The target was the mitochondrial distribution and morphology family 35/apoptosis protein from Theileria.

Target sequence: MGSREKESGDSTSKSGENCKHLKDLYDQCFNNWFKHDFLKGNFNDKCKLKLKDYRACLVEFFEKKGNQKLVDMIKKFD

Starting minibinder sequence: DFFELLEEIFESALKRGNGSSEESIINSFRRIVIHDMLQYIPNTEDGEEAEDIVKSFKVMYKTIKRKIKKFIKKKKQ

The predicted pose of the binder on its target:
């Protein structure tokens, strides 16, 4: 029973890969809101939870990479 | 200039949102700025580059907020 090196041999170490599903959900919600609400003068917030989930994923990713300064900046901008 | 054209699109949306509160308008633009910023962060591998991106968007948001407040005061006479 040999140890397996988990090596995909690609550039999947970026946050875009770890948080892709949450990003897709947020982007779909945002695009719909922008086209069908914002441009028509409807300023409702319907993507708040999807943004929260995606941002938390990014924060967790960068915390694990040791980028605490970036994490703090993202949290404060919110 | 190019930034002025973008403002015209946003001003058109503000006119369609007649009667909306200043807070809801400003929050809508904040959501746009944050969404745009978040398109760049997943593509960076360097925390220092990502920091520069966040700083740039914070400045842009402050500028947009100031312009929105001016537009609201001018519109409400």
């Amino acid at each position: 029973m040999g140890s397996r090196e988990k090596e995909s041999g690609d550039s999947t170490s970026k946050s875009g890969e770890n948080c892709k599903h949450l990003k897709d959900l947020y982007d779909q919600c945002f695009n719909n809101w922008f086209k069908h609400d914002f441009l028509k003068g409807n300023f409702n917030d319907k993507c708040k939870l999807k943004l929260k989930d995606y941002r938390a994923c990014l924060v967790e990713f960068f915390e694990k990479k040791g980028n605490q300064k970036l994490v703090d900046m993202i949290k404060k901008f919110d | 200039d190019f930034f002025e054209l973008l403002e015209e699109i946003f001003e058109s949306a503000l006119k369609r949102g007649n009667g909306s509160s200043e807070e809801s308008i400003i929050n809508s633009f904040r959501r746009i700025v944050i969404h745009d910023m978040l398109q760049y962060i997943p593509n960076t591998e360097d925390g220092e580059e990502a920091e520069d991106i966040v700083k740039s968007f914070k400045v842009m948001y402050k500028t947009i907020k100031r312009k929105i407040k001016k537009f609201i005061k001018k519109k409400k006479q």

All structures, and all verdicts on whether a change helped binding, were computed rather than measured.

## Trial 1: Positions 30 and 31

R30I and R31D replaced neighbouring arginines in the binder's second helix, and predicted binding was reduced. Arg30 had formed a salt bridge with the target's Asp78, while Arg31 had paired with its Asp45 and hydrogen-bonded to its Phe43 backbone. Ile30 found no lasting partner, and Asp31 put a negative charge beside target Asp45. Trading attraction for repulsion probably contributed. The starting design remained the baseline.

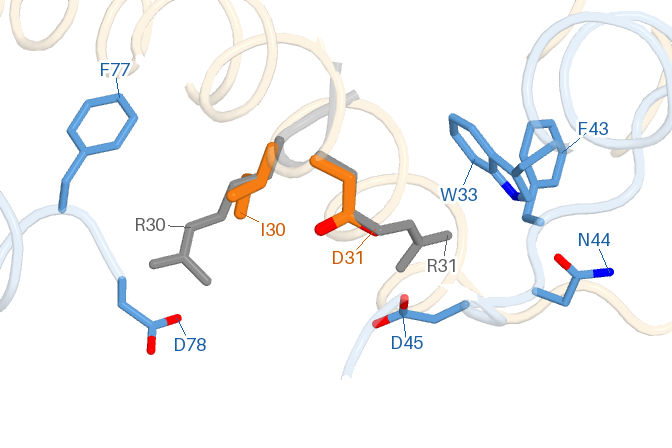
R31D and R30I, with old side chains in gray, new ones in orange, and target residues including Phe43, Asp45 and Asp78 in blue. These views use one predicted model apiece and draw its polar contacts as dashes; the text counts only contacts that most of the models share.

## Trial 2: Positions 28, 47 and 57

With S28V, G47L and F57V, the design came out far behind in the prediction. The binder's small Ser28 had nestled against the target's Trp33, Phe38 and Phe43, whereas Gly47 and Phe57 had only grazed target Asn67 and Phe77, respectively. A branched valine might have crowded the aromatic cluster, but no reliable complex emerged to check that idea.

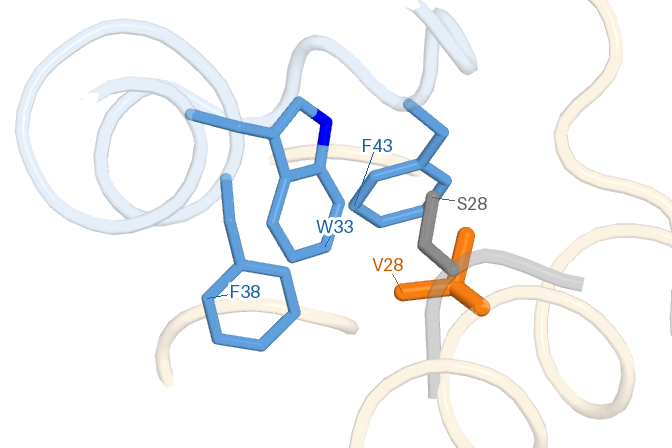
S28V beside the target's Trp33, Phe38 and Phe43.

## Trial 3: Positions 30, 37, 43 and 58

R30K, M37K, N43Q and K58M together greatly reduced predicted binding. Binder Lys30 hydrogen-bonded to the backbone of target Asp78, replacing the arginine's salt bridge. Binder Met37 and Lys58 had both rested against target Phe77, and neither replacement did, while binder position 43 stayed unengaged. Although the binder's Leu38 now reached Phe77, disturbed packing around that ring was a plausible cost.

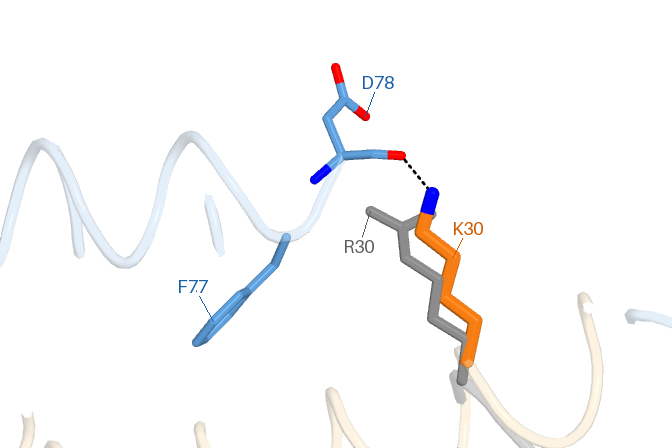
R30K near the target's Phe77 and Asp78.

## Trial 4: Positions 28, 30, 47 and 61

The substitutions S28R, R30E, G47A and Y61F left predicted binding far below the baseline. The binder could not be placed confidently, so the clues came from its old contacts. A long, charged residue 28 may have suited the target's aromatic cluster poorly, and Glu30 may have repelled target Asp78. The milder changes affected binder Gly47, near target Asn67, and binder Tyr61, against target Phe77.

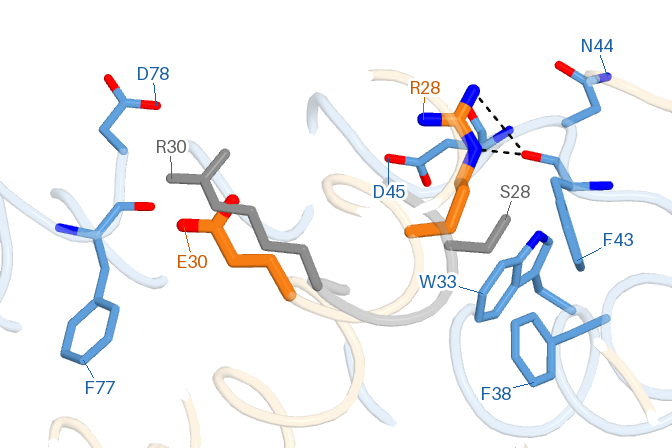
S28R and R30E with the target's Trp33, Phe38, Phe43 and Asp78.

## Trial 5: Positions 35 and 51

After H35N and E51Y, predicted binding was essentially unchanged. Binder Asn35 kept histidine's packing against target Tyr26 and Phe30, with its hydrogen bond going to Tyr26 instead of target Asp27. Binder Tyr51 still lay against target Lys69 and Met73, without glutamate's salt bridge. Elsewhere, binder Leu6 replaced Phe29 against target Phe38, and binder Phe10 reached target Phe43. Gains and losses may have balanced, and the baseline was kept.

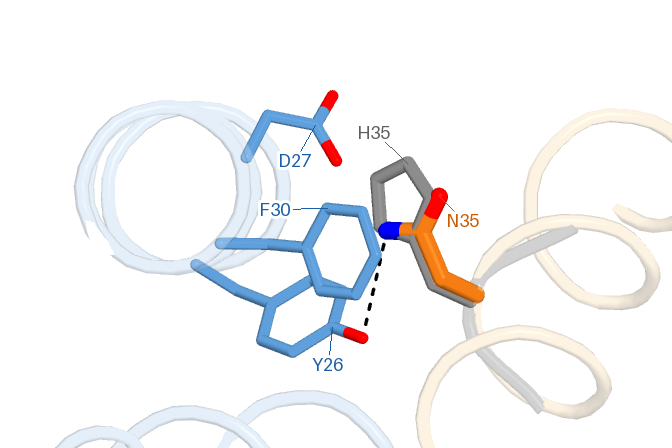
H35N alongside the target's Tyr26, Asp27 and Phe30.

## Trial 6: Positions 41 and 45

I41R and E45R introduced two arginines, and predicted binding fell sharply. Binder Ile41 had sat against the target's Phe62 and Ile74, while Glu45, in a binder loop, had no regular partner. The variant yielded no trustworthy bound structure. One reasonable suspicion was that arginine at 41 brought a charge onto a hydrophobic patch, where shedding its surrounding water would be costly.

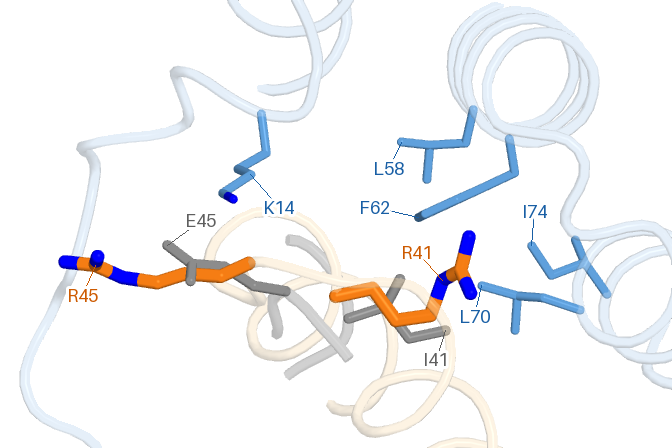
I41R and E45R with the target's Lys14, Phe62 and Ile74.

## Trial 7: Positions 16, 35 and 51

The combination of R16A, H35V and E51M finished far behind in the prediction. With no dependable complex to inspect, the cause stayed open. Alanine lacked the reach that had brought binder Arg16 to target Lys40, and valine offered neither the ring nor the hydrogen bonding of binder His35. Met51 could not form a salt bridge with target Lys69, though that loss had been tolerated in trial 5.

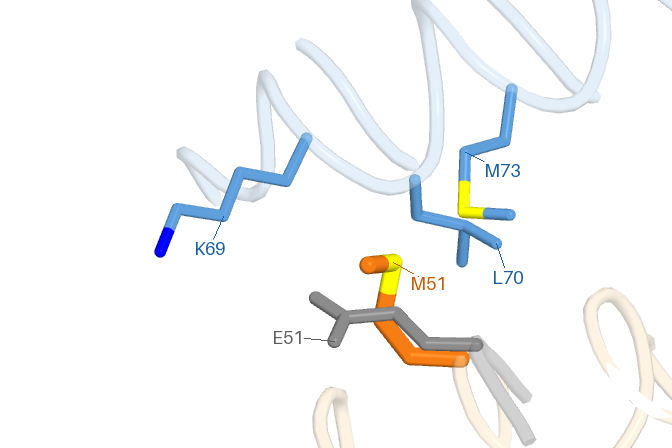
E51M next to the target's Lys69, Leu70 and Met73.

## Trial 8: Positions 9 and 14

In the binder's first helix, I9R and L14M reduced predicted binding. Ile9 had packed against the target's Leu39, but Arg9 only brushed that residue and the adjacent Phe38. Binder position 14 made no consistent contact in either form. The simplest reading was that a useful hydrophobic pairing had been lost, although Met14 could have affected the binder's own fold.

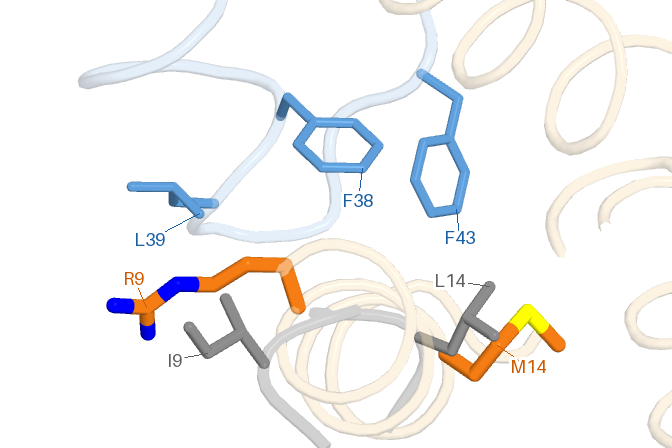
I9R and L14M with the target's Phe38, Leu39 and Phe43.

## Trial 9: Positions 10, 25, 29 and 35

F10L, I25P, F29M and H35E brought a large drop in predicted binding. In the baseline, binder Ile25 and Phe29 had met target Phe43 and Phe38, respectively, while binder Phe10 had no firm contact. The new binding arrangement was uncertain. Proline may have distorted the second helix, and Glu35 may have repelled target Asp27, histidine's former hydrogen-bond partner.

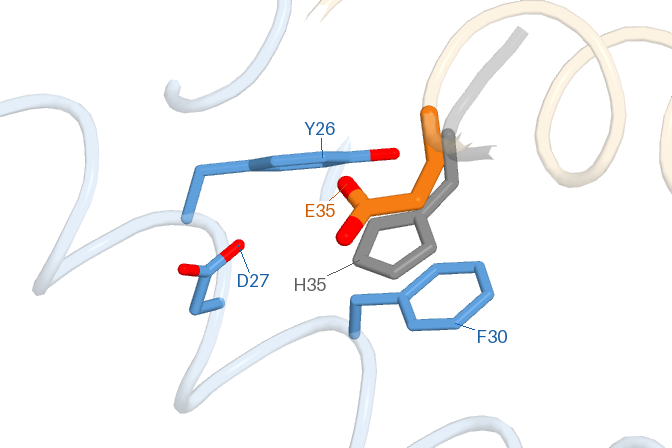
H35E beside the target's Tyr26, Asp27 and Phe30.

## Trial 10: Positions 34 and 60

With I34E and M60I, predicted binding was improved. Binder Ile34 had touched target Leu51 and Phe77. Glutamate kept the Phe77 contact and formed a salt bridge with target Arg55, while binder position 60 stayed out of the interface.

Elsewhere, binder Leu6 and Phe10 took over from Phe29 and Ser20 against target Phe38 and Phe43, and binder Arg16 hydrogen-bonded to the backbone of target Lys40. The new charge pair offered a plausible explanation, but neither substitution was tested alone. Both entered the baseline.

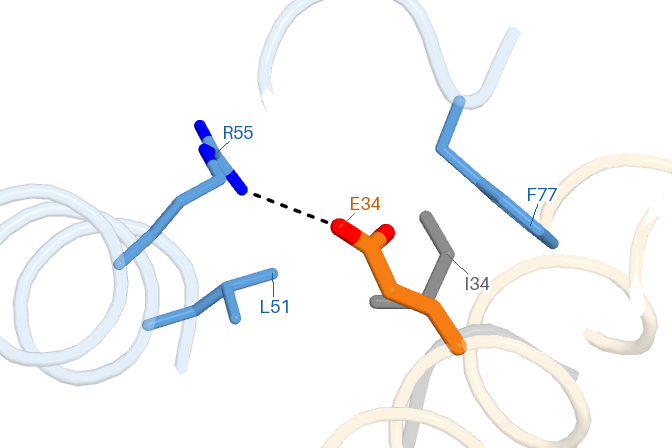
I34E among the target's Leu51, Arg55 and Phe77.

## Trial 11: Positions 38, 42 and 45

L38A, P42L and E45G put the design far behind the new baseline in the prediction. Binder Leu38 had met target Tyr54 through packing and a backbone hydrogen bond. Binder Pro42 had rested against target Gly16 and Lys23, and binder Glu45 against target Lys14. No convincing complex was obtained. Shortening residues 38 and 45 may have removed support, while leucine may have been too bulky at 42.

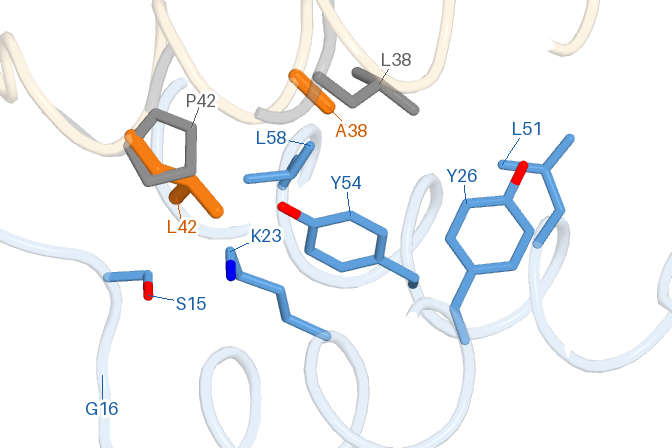
P42L and L38A with the target's Gly16, Lys23 and Tyr54.

## Trial 12: Positions 32, 35 and 51

The design carrying I32V, H35F and E51V came out ahead in the prediction. Binder Val32 preserved isoleucine's contacts with target Phe30, Trp33, Phe34 and Phe38. Binder Phe35 gave up histidine's hydrogen bond but lay against target Tyr26, Asp27 and Phe30, a largely aromatic surface that plausibly suited a nonpolar ring. Binder Val51 stayed against target Lys69, Leu70 and Met73, again suggesting that the salt bridge there was dispensable.

The binder's Arg16 and Asn27 also gained hydrogen bonds to the target's Leu39 backbone and Asp45, respectively, while binder Leu6 and Ile9 lost aromatic contacts. All three substitutions were carried forward, their individual contributions unresolved.

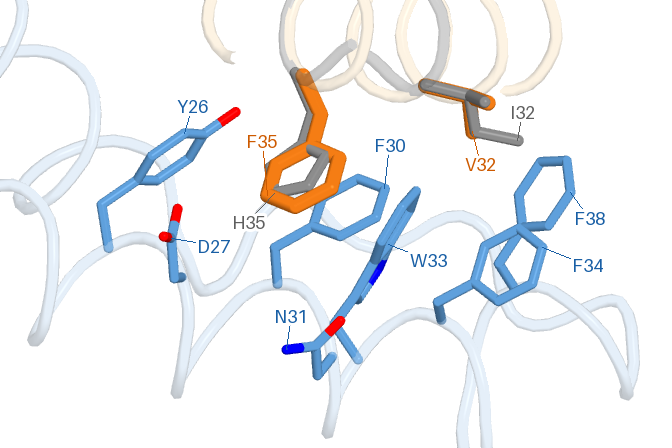
I32V and H35F with the target's Tyr26, Phe30, Trp33, Phe34 and Phe38.

## Trial 13: Positions 27, 29, 31 and 32

N27E, F29L, R31D and V32M strongly reduced predicted binding. Both new acids formed salt bridges with target Lys48, but the earlier bonds to target Asp45 disappeared, and binder Asp31 sat near that like charge, as in trial 1. Binder Leu29 lost phenylalanine's hold on target Phe38 and Phe43, and binder Met32 no longer touched target Trp33 or Phe34. The new bridges apparently could not offset the repulsion and thinner packing.

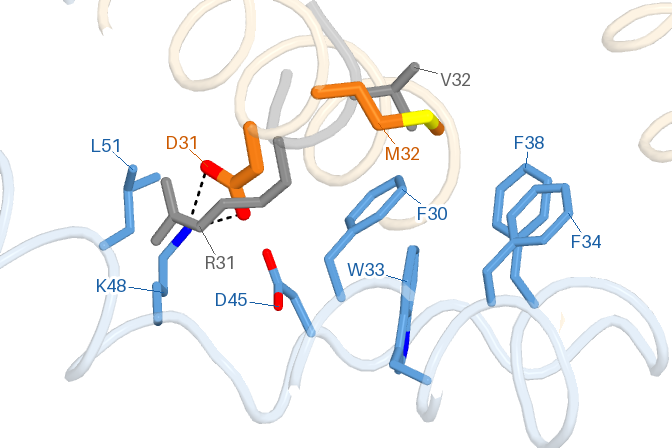
R31D and V32M with the target's Phe30, Trp33, Phe38, Asp45 and Lys48.

## Trial 14: Positions 16, 35 and 38

Following R16Y, F35L and L38F, predicted binding was much reduced. The binder's placement was too uncertain to reveal new contacts. Its Tyr16 may have failed to reproduce arginine's hydrogen bond to the backbone of target Leu39. Its Leu35 lacked a ring to lay against target Tyr26 and Phe30, and its larger Phe38 may have crowded target Tyr54.

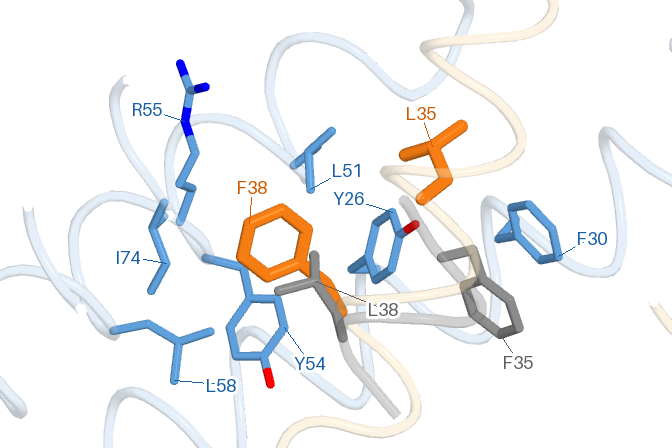
L38F and F35L near the target's Tyr26, Phe30 and Tyr54.

## Trial 15: Positions 38, 41 and 54

L38P, I41L and V54I left the design trailing far behind in the prediction. The original residues had touched the target's Tyr54, Phe62 and Met73, respectively, and the variant gave no credible bound model. Proline at 38 was a natural suspect, since it lacks the backbone hydrogen needed within a helix, but altered branching at the other two positions could also have mattered.

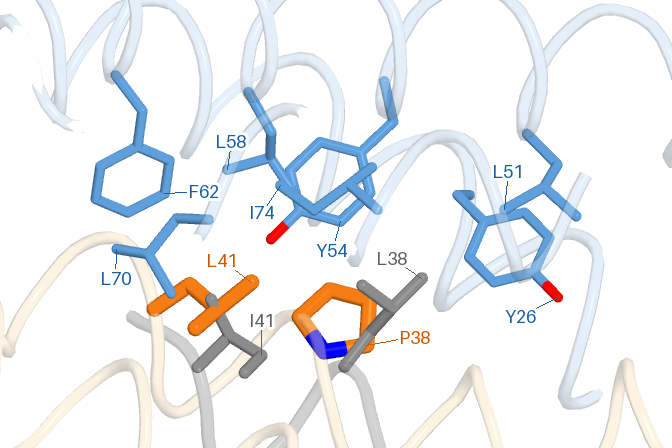
L38P and I41L with the target's Tyr54, Leu58, Phe62 and Ile74.

## Trial 16: Positions 14, 34 and 35

Together, L14W, E34L and F35A cut predicted binding steeply. Without a reliable complex, the explanation rested on chemistry. Binder Leu34 could not keep the salt bridge to target Arg55, and binder Ala35 offered little surface to target Tyr26 and Phe30. Tryptophan also added considerable bulk where binder Leu14 had merely skimmed target Phe43.

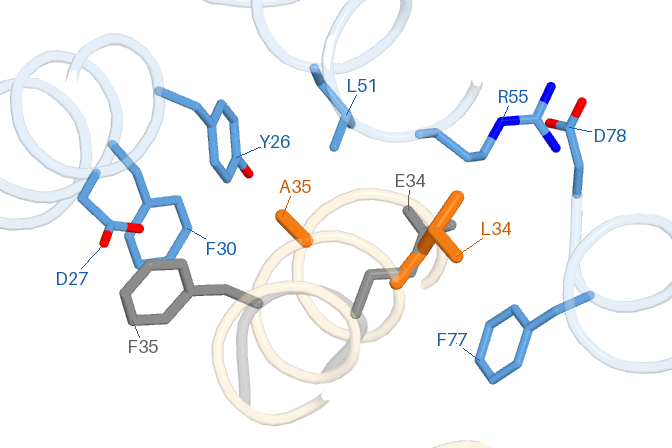
F35A and E34L with the target's Tyr26, Phe30, Arg55 and Phe77.

## Trial 17: Positions 54 and 57

V54A and F57V shrank two side chains in the binder's third helix, and predicted binding was greatly reduced. Their own contacts did not explain it: Ala54 still met target Met73, and Val57 packed against target Phe77. However, binder Lys58 lost Phe77, and binder Ser28 and Phe29 lost their hydrogen bond and packing, respectively, with target Phe43. The smaller residues may have shifted how the binder's helices sat together.

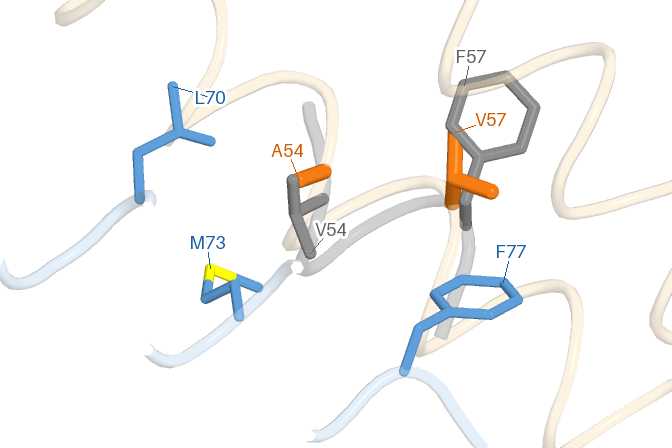
V54A and F57V beside the target's Leu70, Met73 and Phe77.

## Trial 18: Positions 12, 30, 42 and 57

S12I, R30K, P42A and F57Y improved predicted binding. In the baseline, binder Arg30 had simply rested against target Phe77. Lysine kept that contact, hydrogen-bonded to the same residue's backbone and formed a salt bridge with target Asp78. Binder Tyr57 engaged Phe77 more fully than phenylalanine had, while binder Ile12 just reached target Leu39.

Binder Ala42 stayed against target Lys23 and added a backbone-to-backbone hydrogen bond with target Gly16, perhaps because removing proline freed the local backbone. Nearby, binder Ile41 gained a backbone hydrogen bond to target Ser15, and binder Glu45 met target Ser13 and Lys14. R30K had also appeared in trial 3, so its company seemed to matter. All four substitutions were kept.

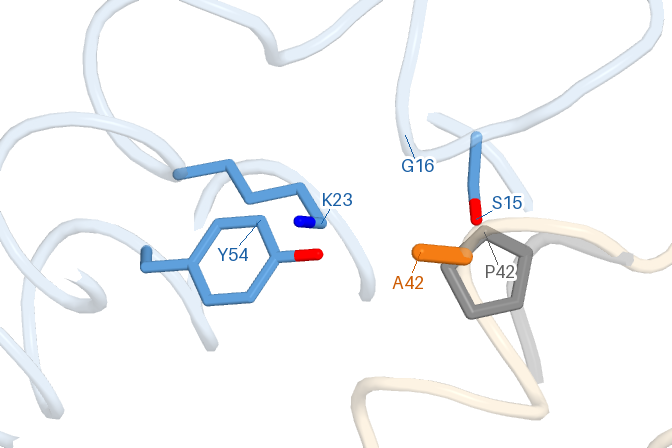
P42A with the target's Ser15, Gly16, Lys23 and Tyr54.

## What the predictions favored

The best design combined S12I, R30K, I32V, I34E, H35F, P42A, E51V, F57Y and M60I. It came out far ahead of the start in predicted binding, with a confidently modelled interface.

Final sequence: DFFELLEEIFEIALKRGNGSSEESIINSFKRVVEFDMLQYIANTEDGEEAVDIVKSYKVIYKTIKRKIKKFIKKKKQ

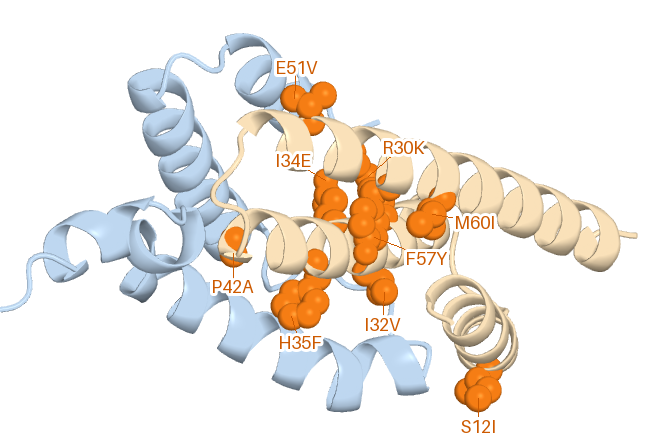
The whole final complex, with the target in pale blue, the binder in pale orange and side chains that differ from the start as orange spheres.

So what did this target want? Because substitutions always came in groups, the preferences at each position remained inferences. The predictions favored a second helix fitted closely to the target's aromatic residues: a small serine at binder position 28, a compact, branched hydrophobic residue at 32, and phenylalanines at 29 and 35. Binder Leu38 and Ile41 extended that surface to target Tyr54 and Phe62, with alanine accommodated at 42. Binder Met37, Tyr57, Lys58 and Tyr61 gathered around target Phe77, while binder Val51 and Val54 covered target Met73.

The predictions also favored positive side chains at binder positions 30 and 31, facing target Asp78 and Asp45. Glutamate was retained at binder position 34, although its salt bridge to target Arg55 was absent from the final model.

The changes to avoid were those in combinations predicted to bind less well: an acid at binder position 30 or 31, arginine at the hydrophobic positions 9 and 41, extra bulk at 28, new prolines in the second helix, and shrinking 54 and 57 together.